Client: The site I want to bind on the TnpV protein from Acetobacterium mixes greasy leucines and aromatic rings with charged and polar groups. How does a binder cover the first kind without stranding the second away from water?

The target sequence is: MNSDQSKIDPTLTPVIQNEYFDNNTLDAFHVINQSEIGKYEALRYRYLKEHKQHLFLELFFQDKLGEHLRTVERSARNRLDQIMGCLLARHPAPDPKTSPLTWVWHMNQLKEQAHAIVVSELIYN

My starting minibinder, 78 residues long, is: MSENEKIAKKLLSDVKILLKSPQVSEEDKKLLRFMQKSLEKILEEIESGKGKGLNRKTVIRRKAFLIYVKEIIEDIAN

Computed backbone of the complex, before any changes:
């Protein structure tokens, strides 16, 4: 979990953003951690911390939490792409040139469906 | 004694008390036993490292771990 990048130590980000540090420490941590955690990393982190505390403590104590979260993010992104491909094949999008707002709505609806499937399969387990 | 050492000793004492409580579920006791072993290892590492400069990342990681363990202990005790 230690990063060679000077901006962020991935080991420190989830814990130091925790409200248990004083306000000065927390504010400094927000500045240091402006690099974005992936969407599925954040969901998996919260899920483990709230519902899989033994696994969370094990990964954190062994300095493997960042590796786990990055692996989950990659798998979730790959799976999302697969599901989006299937959904678009079955529910083709309208022409974006003639119906741009309907196209956006259609794509967002499919992405929400794919996201829900990914979260159920890969995040909340 | 360092702050992390003081906190770890207090939390270890709290964990041992909770492990003896019949009101604590077996699932929670499994978590408490892991926390006990982790706290004992932290205290051993602190003792073996006396007289050396401390790695800042190690100190920060220990502090963060201890804070989270304290939160879990408070949840189990309530």
């Amino acid at each position: 979990m230690n990063s060679d990048q000077s901006k962020i130590d991935p080991t420190l980000t989830p814990v130091i953003q925790n409200e248990y540090f004083d306000n000065n420490t927390l504010d400094a941590f927000h500045v240091i951690n402006q690099s974005e955690i992936g969407k599925y990393e954040a969901l998996r982190y919260r899920y483990l911390k709230e519902h899989k505390q033994h696994l969370f403590l094990e990964l954190f104590f062994q300095d493997k939490l960042g590796e786990h979260l990055r692996t989950v993010e990659r798998s979730a992104r790959n799976r999302l792409d697969q599901i989006m491909g299937c959904l678009l094949a079955r529910h083709p999008a309208p022409d974006p040139k003639t119906s741009p707002l309907t196209w956006v709505w259609h794509m967002n609806q499919l992405k929400e469906q794919a996201h829900a499937i990914v979260v159920s399969e890969l995040i909340y387990n | 004694m360092s702050e992390n050492e003081k906190i770890a000793k207090k939390l270890l004492s709290d964990v041992k008390i909770l492990l003896k409580s019949p009101q604590v579920s077996e699932e929670d006791k499994k978590l408490l036993r892991f926390m006990q072993k982790s706290l004992e290892k932290i205290l051993e590492e602190i003792e073996s490292g006396k007289g050396k400069g401390l790695n800042r990342k190690t100190v920060i990681r220990r502090k963060a771990f201890l804070i989270y363990v304290k939160e879990i202990i408070e949840d189990i005790a309530n």

Consultant: It begins with its second and third helices lying against the target around Leu57, Phe60 and Phe61. All the structures here are computer models, and the effects on binding are predicted from them, not measured. Each variant is compared with its parent, the best design up to that point.

Client: Take K30P, I42V and I72A. Binder Lys30 touches target His54, while Ile42 and Ile72 touch target Phe61 and Leu57. Is this set likely to harm binding?

Consultant: Yes, likely very harmful. The variant finds no reliable placement on the target. Proline may disrupt helix 2, and the other substitutions remove nonpolar surface, but their effects cannot be separated.

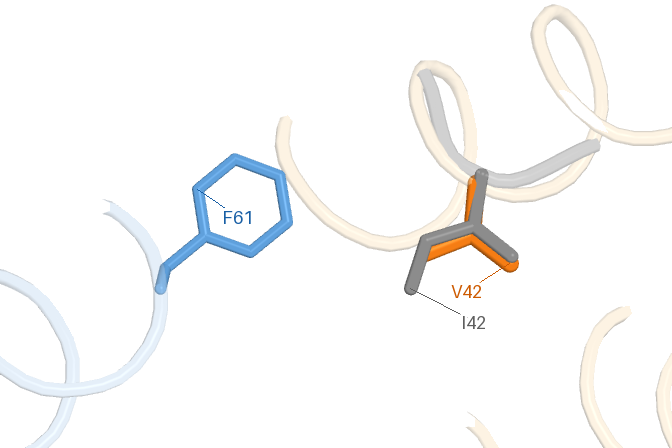
I42V beside target Phe61, overlaid on the parent's pose, with the old side chain gray, the new one orange and the target's residues blue. Each close-up shows one of several predicted models, with close polar atoms joined by dashes; some don't hold up in repeat predictions, and the text doesn't count them.

Client: Binder Phe34 rests on target His54, Leu57 and Glu58, Ile42 meets target Phe61, and Ile67 has no stable partner. With F34Y, I42T and I67V, is binding tightened or loosened?

Consultant: Seemingly neither, by prediction, so the parent stays. The binder shifts, with Tyr34 keeping the same partners, Thr42 only grazing target Phe61, and Val67 reaching target Phe21. Tyrosine probably preserves what the original ring provides.

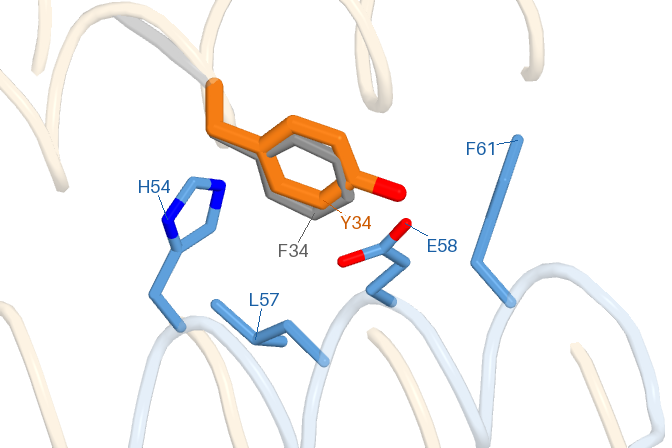
F34Y among target His54, Leu57, Glu58 and Phe61, with the parent overlaid on the new pose.

Client: If I42Y, at that contact with target Phe61, were the only difference from the parent, would binding remain the same?

Consultant: No, it is predicted to fall sharply, and no convincing complex forms. A long, rigid tyrosine may simply not fit the space that isoleucine occupies.

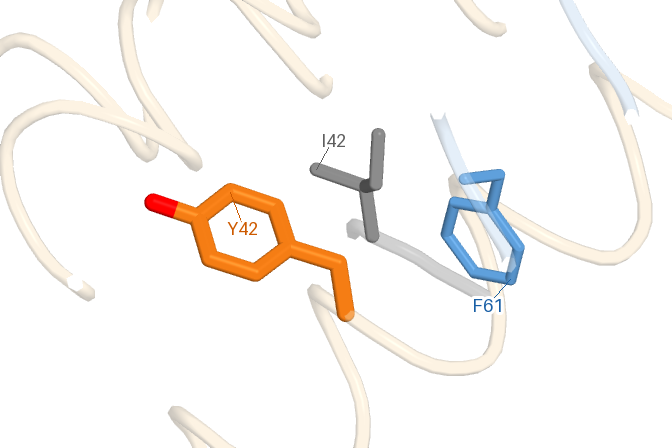
I42Y next to target Phe61.

Client: Binder Lys30 and Lys41 lean on target His54 and Phe61 respectively, and Phe65 sits against target Leu57, Phe60 and Phe61. Are K30N, K41E and F65A tolerated without loss of affinity?

Consultant: No, much of the predicted affinity is lost, along with any dependable binding mode. I suspect the hole left by removing Phe65 from that hydrophobic cluster, though either lysine substitution could contribute.

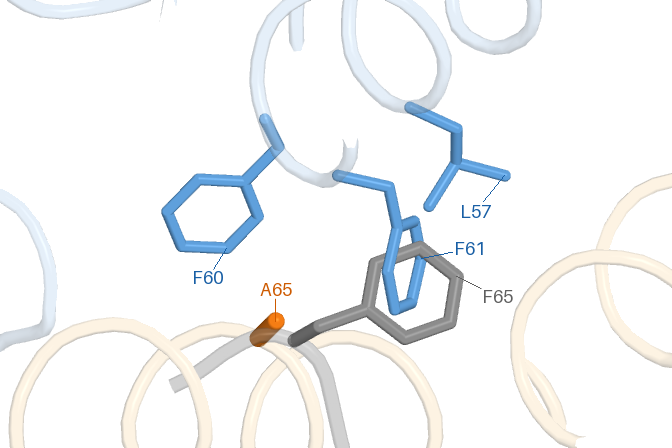
F65A facing target Leu57, Phe60 and Phe61.

Client: Are M35W, S38L and A64N likely to hurt? The original residues touch target Leu57, Phe61 and Phe60, in that order.

Consultant: Yes, probably severely. The models cannot settle on a bound arrangement. Two larger side chains may crowd helix 2, while asparagine would put a polar amide against a nonpolar ring.

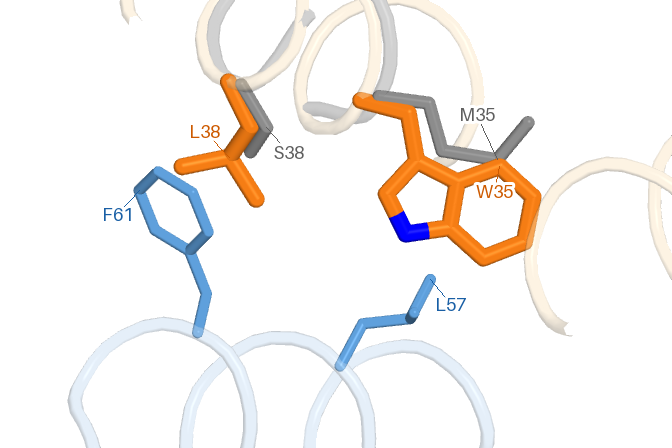
S38L and M35W near target Leu57 and Phe61, overlaid on the parent's pose.

Client: Does F34I alone, replacing the ring on target His54, Leu57 and Glu58, tighten or loosen binding?

Consultant: It loosens it greatly, by the look of the prediction, leaving the binder's position uncertain. Since the variant containing Tyr34 holds up, this spot seems to need a flat ring, whose reach a branched isoleucine cannot match.

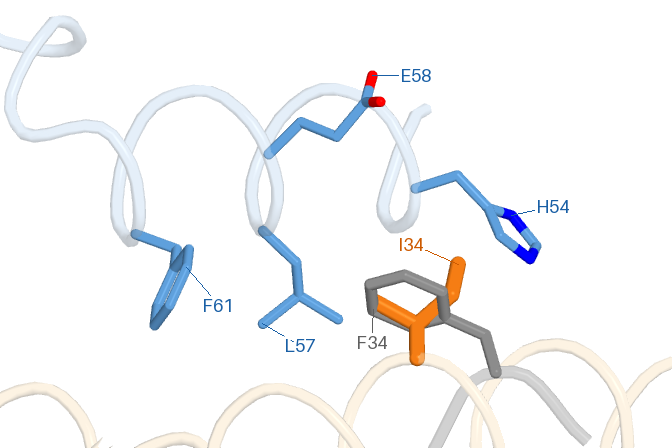
F34I beside target His54, Leu57, Glu58 and Phe61.

Client: On helix 3, binder Tyr68 hydrogen-bonds to the backbone of target Lys49 and lies against that residue, Phe56 and Leu57. With Y68F as the only difference, would binding stay the same?

Consultant: No, it is predicted to increase greatly, and this variant becomes the parent. The binder repositions: Phe68 contacts target Lys49, Phe56 and Phe60, and binder Lys63 picks up target Tyr20. Only a hydroxyl is removed, so its hydrogen bond may not repay the cost of taking it from water, or may hold the ring away from a better seat.

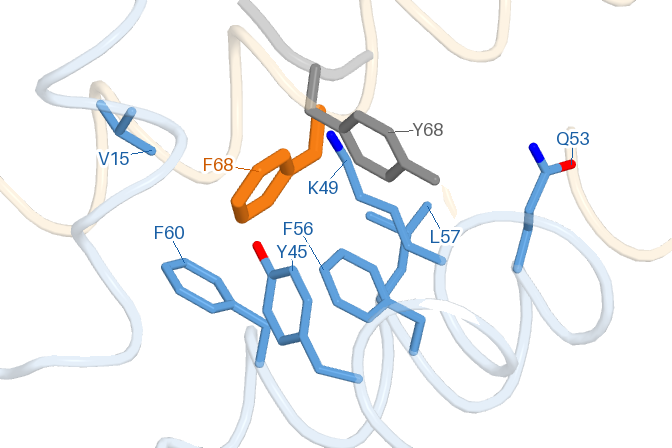
Y68F amid target residues including Lys49, Phe56, Leu57 and Phe60.

Client: In this parent, binder Phe34 touches target Phe61 as well as His54, Leu57 and Glu58. Is F34I tolerated here?

Consultant: No, modelled affinity again drops steeply, with no trustworthy pose. The same result in both backgrounds suggests that shape matters here beyond mere hydrophobicity.

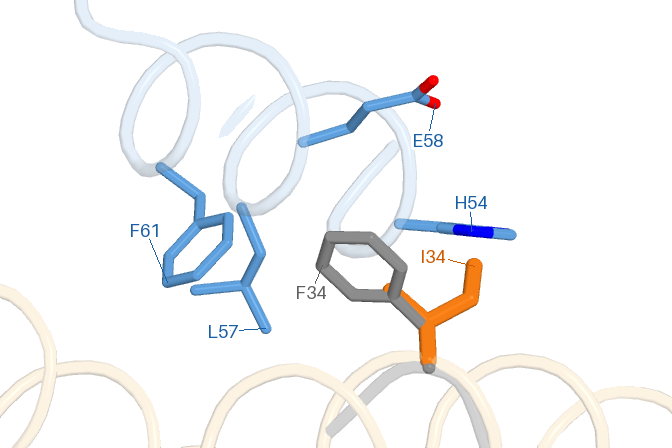
F34I overlaid on the parent's pose, near target His54, Leu57, Glu58 and Phe61.

Client: Binder Leu31 lies on target Gln53 and His54, Ile42 on target Phe61, and Ala64 on target Phe60. Are L31S, I42M and A64G likely to be harmful?

Consultant: Yes, the predicted damage is large, and no clear docking emerges. Serine gives up nonpolar bulk, methionine is floppier than isoleucine, and glycine tends to weaken helices. Any of them could be responsible.

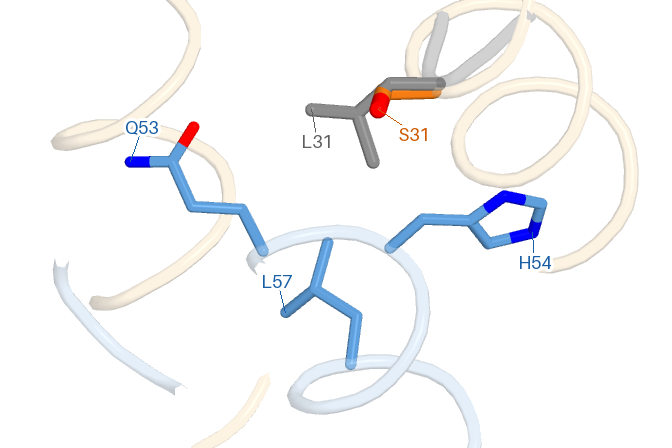
L31S by target Gln53, His54 and Leu57, overlaid on the parent's pose.

Client: Binder Ile7, on helix 1, only brushes target Tyr20. Does I7F tighten or loosen binding?

Consultant: Apparently neither in the models, so it is not kept. Phe7 finds no lasting partner, and binder Lys63 loses target Tyr20, which suggests that these peripheral contacts contribute little.

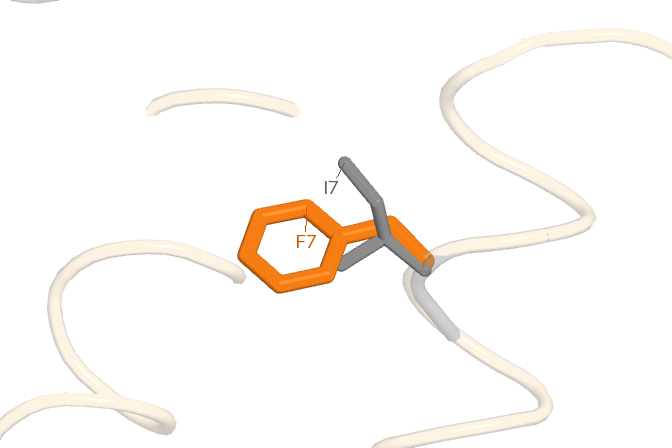
I7F with the parent overlaid on the new pose and no target residue close enough to draw.

Client: Suppose K41F, K63E and I72H were the only differences. Binder Lys41 meets target Phe61, Lys63 meets target Tyr20, and Ile72 meets target Gln53 and Leu57. Would binding be unchanged?

Consultant: No, it is expected to decrease greatly, and the complex is poorly defined. A polar histidine may suit target Leu57 badly, and replacing two lysines makes the binder more negative, but no single cause is isolated.

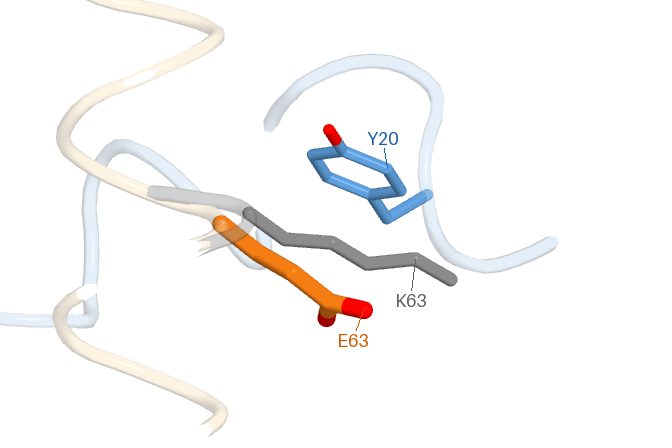
K63E near target Tyr20, overlaid on the parent's pose.

Client: Can affinity withstand L31Q, K63L and F68W? Binder Leu31 touches target Gln53 and His54, Lys63 touches target Tyr20, and Phe68 touches target Lys49, Phe56 and Phe60.

Consultant: No, the computed loss is heavy, and there is no credible interface to inspect. Tryptophan may be too large for the seat of Phe68, although the other substitutions could share the blame.

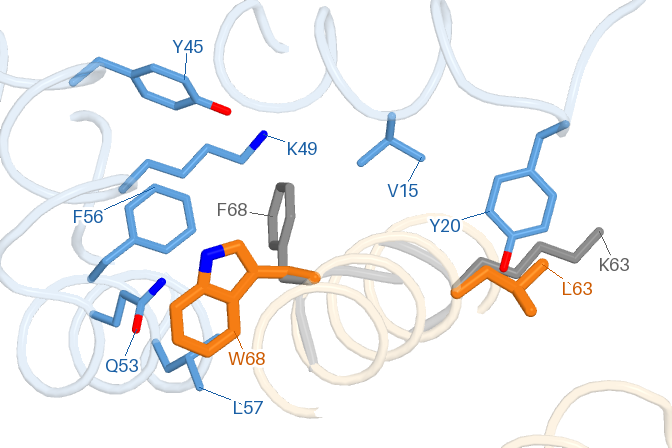
F68W and K63L overlaid on the parent's pose, with target residues including Tyr20, Lys49 and Phe56.

Client: Binder Arg61 forms salt bridges with target Asp9 and Asp63 and hydrogen-bonds to the backbone of target Phe60. Binder Lys63 and Val69 touch target Tyr20 and Leu57. Are R61H, K63E and V69I likely to do harm?

Consultant: No, they are predicted to be neutral, and the parent stays. In a shifted pose, His61 keeps the backbone bond and nestles against target Phe60 and Phe61. Glu63 loses contact, Ile69 stays on target Leu57, and binder Arg62 gains target Phe61. The salt bridges seem replaceable, and K63E alone looks less likely to explain the earlier loss with K41F and I72H.

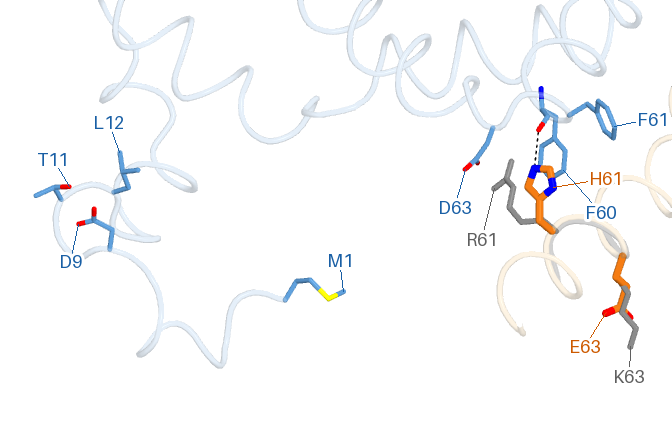
R61H and K63E with target residues including Asp9, Phe60, Phe61 and Asp63.

Client: Now combine R61H with A64I and I67V. Arg61 has those same partners, Ala64 touches only target Phe60, and Ile67 lies on target Asn18 and Tyr20. Tighter or looser?

Consultant: Tighter, by prediction, and all three pass into the new parent. The binder moves, and Ile64 reaches target Leu12, Val15, Phe29 and Phe60. His61 keeps the backbone bond and touches target Leu26, Phe60 and Phe61, while Val67 meets target Thr11. Binder Lys63 trades target Tyr20 for a salt bridge with Glu19, and binder Arg62 and Phe68 gain target Phe61 and Leu12.

Isoleucine plausibly fills a hydrophobic hollow that alanine leaves open. The other two substitutions each appear in neutral variants, which points toward A64I without isolating it.

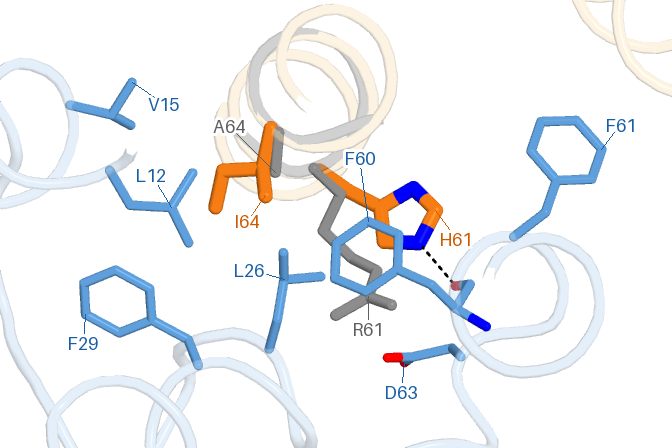
R61H and A64I near target Leu12, Val15, Leu26, Phe29 and Phe60, with the parent overlaid on the new pose.

Client: Binder Lys57 rests on target Thr25 and Leu26, Ile60 skims target Glu19 and Leu26, and Val67 touches target Thr11. Would binding remain the same with K57M, I60L and V67H?

Consultant: No, it is expected to increase, making this the parent. Met57 lies on target Phe29, Leu60 on target Glu19, Phe21 and Phe29, and His67 on target Leu12 and Val15. Binder His61 also gains target Phe29, and Lys63 hydrogen-bonds to the backbone of target Val15. Binder Ile64 exchanges target Val15 for Ile16, while Glu71 leaves target Thr11. Better burial of target Phe29 is a reasonable explanation, but the credit belongs to the set.

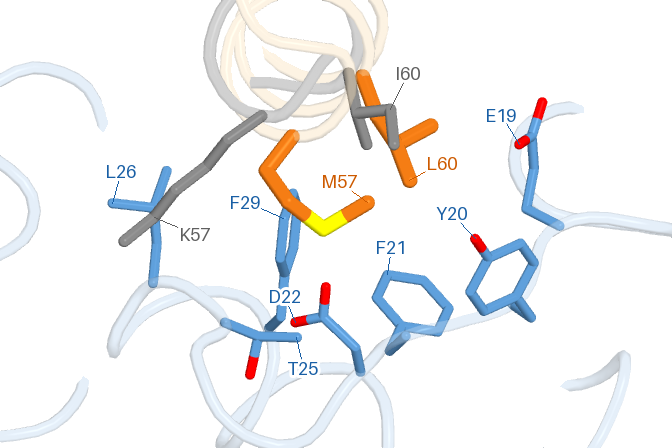
K57M and I60L among target residues including Glu19, Phe21, Leu26 and Phe29.

Client: Binder Ile64 now contacts target Leu12, Ile16, Phe29, Ile32 and Phe60. Phe65 covers target Leu57, Phe60 and Phe61, and Glu71 forms a salt bridge with target Lys49. Are I64M, F65L and E71T tolerated?

Consultant: No, predicted affinity falls a long way, and the binder has no well-defined seat. The first two substitutions stay hydrophobic but may spoil a close fit, while the third removes a charge pair.

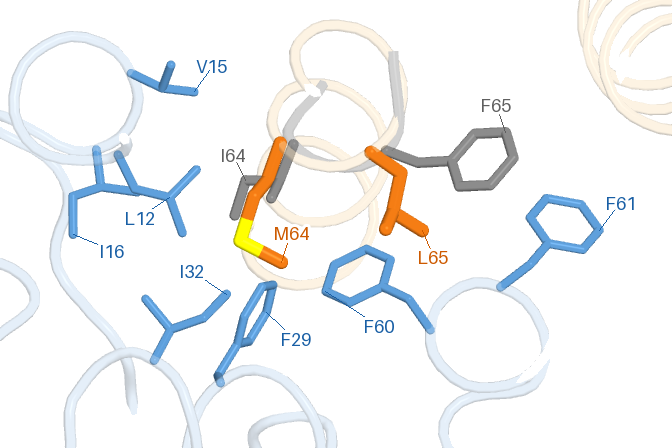
I64M and F65L overlaid on the parent's pose, with target residues including Leu12, Phe29, Phe60 and Phe61.

Client: Are E40K, R56K and R62H likely to be harmful? Binder Glu40 has no regular target partner, and Arg62 touches target Phe61. Binder Arg56 pairs with target Glu19 and lies on target Tyr20, hydrogen-bonding to its backbone.

Consultant: Yes, binding is predicted to weaken. None of the new residues holds a consistent contact, though binder Phe34 regains target Phe61. Lysine keeps the charge at position 56 but lacks arginine's flat guanidinium, which may be needed to engage both partners. The lost Arg62 contact could matter too.

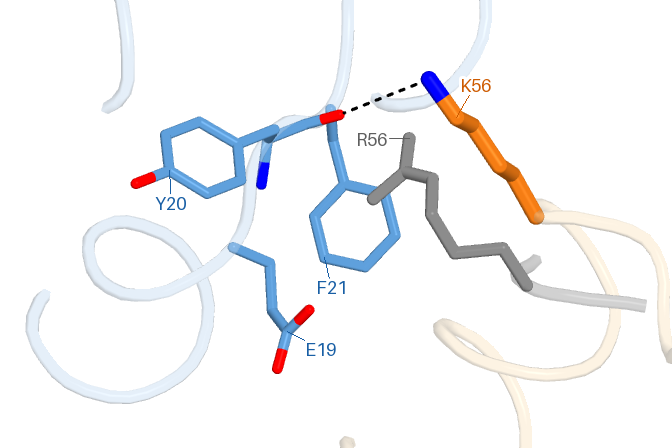
R56K beside target Glu19, Tyr20 and Phe21.

Client: Which design comes out best overall?

Consultant: The one carrying K57M, I60L, R61H, A64I, I67H and Y68F relative to the start, all on helix 3. Its predicted binding is far better than the starting design's, and its interface is modelled with confidence.

Its sequence is: MSENEKIAKKLLSDVKILLKSPQVSEEDKKLLRFMQKSLEKILEEIESGKGKGLNRMTVLHRKIFLHFVKEIIEDIAN

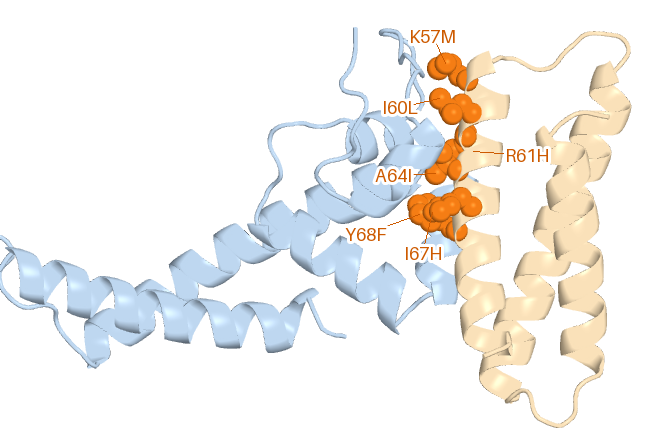
The whole final complex, with the target pale blue, the binder pale orange and side chains that differ from the start as orange spheres.

Client: So what does this target want from a binder?

Consultant: The predictions favor a closely fitted hydrophobic face. The clearest evidence, from single substitutions, is for phenylalanine over tyrosine at binder position 68, an aromatic ring at 34, and isoleucine over tyrosine at 42. Grouped substitutions support keeping Phe65 on target Leu57, Phe60 and Phe61, and extending coverage toward target Leu12 and Phe29 with binder Met57, Leu60, His61, Ile64 and His67.

Around that face, the favored design pairs binder Arg56 and Lys63 with target Glu19, and binder Glu71 with target Lys49, though no pair is tested alone. The models argue against shrinking the central side chains, crowding them with larger rings, or putting proline or glycine in the contact helices. Nor do they reward every polar contact, since giving up a hydrogen bond or salt bridge here can accompany better predicted binding.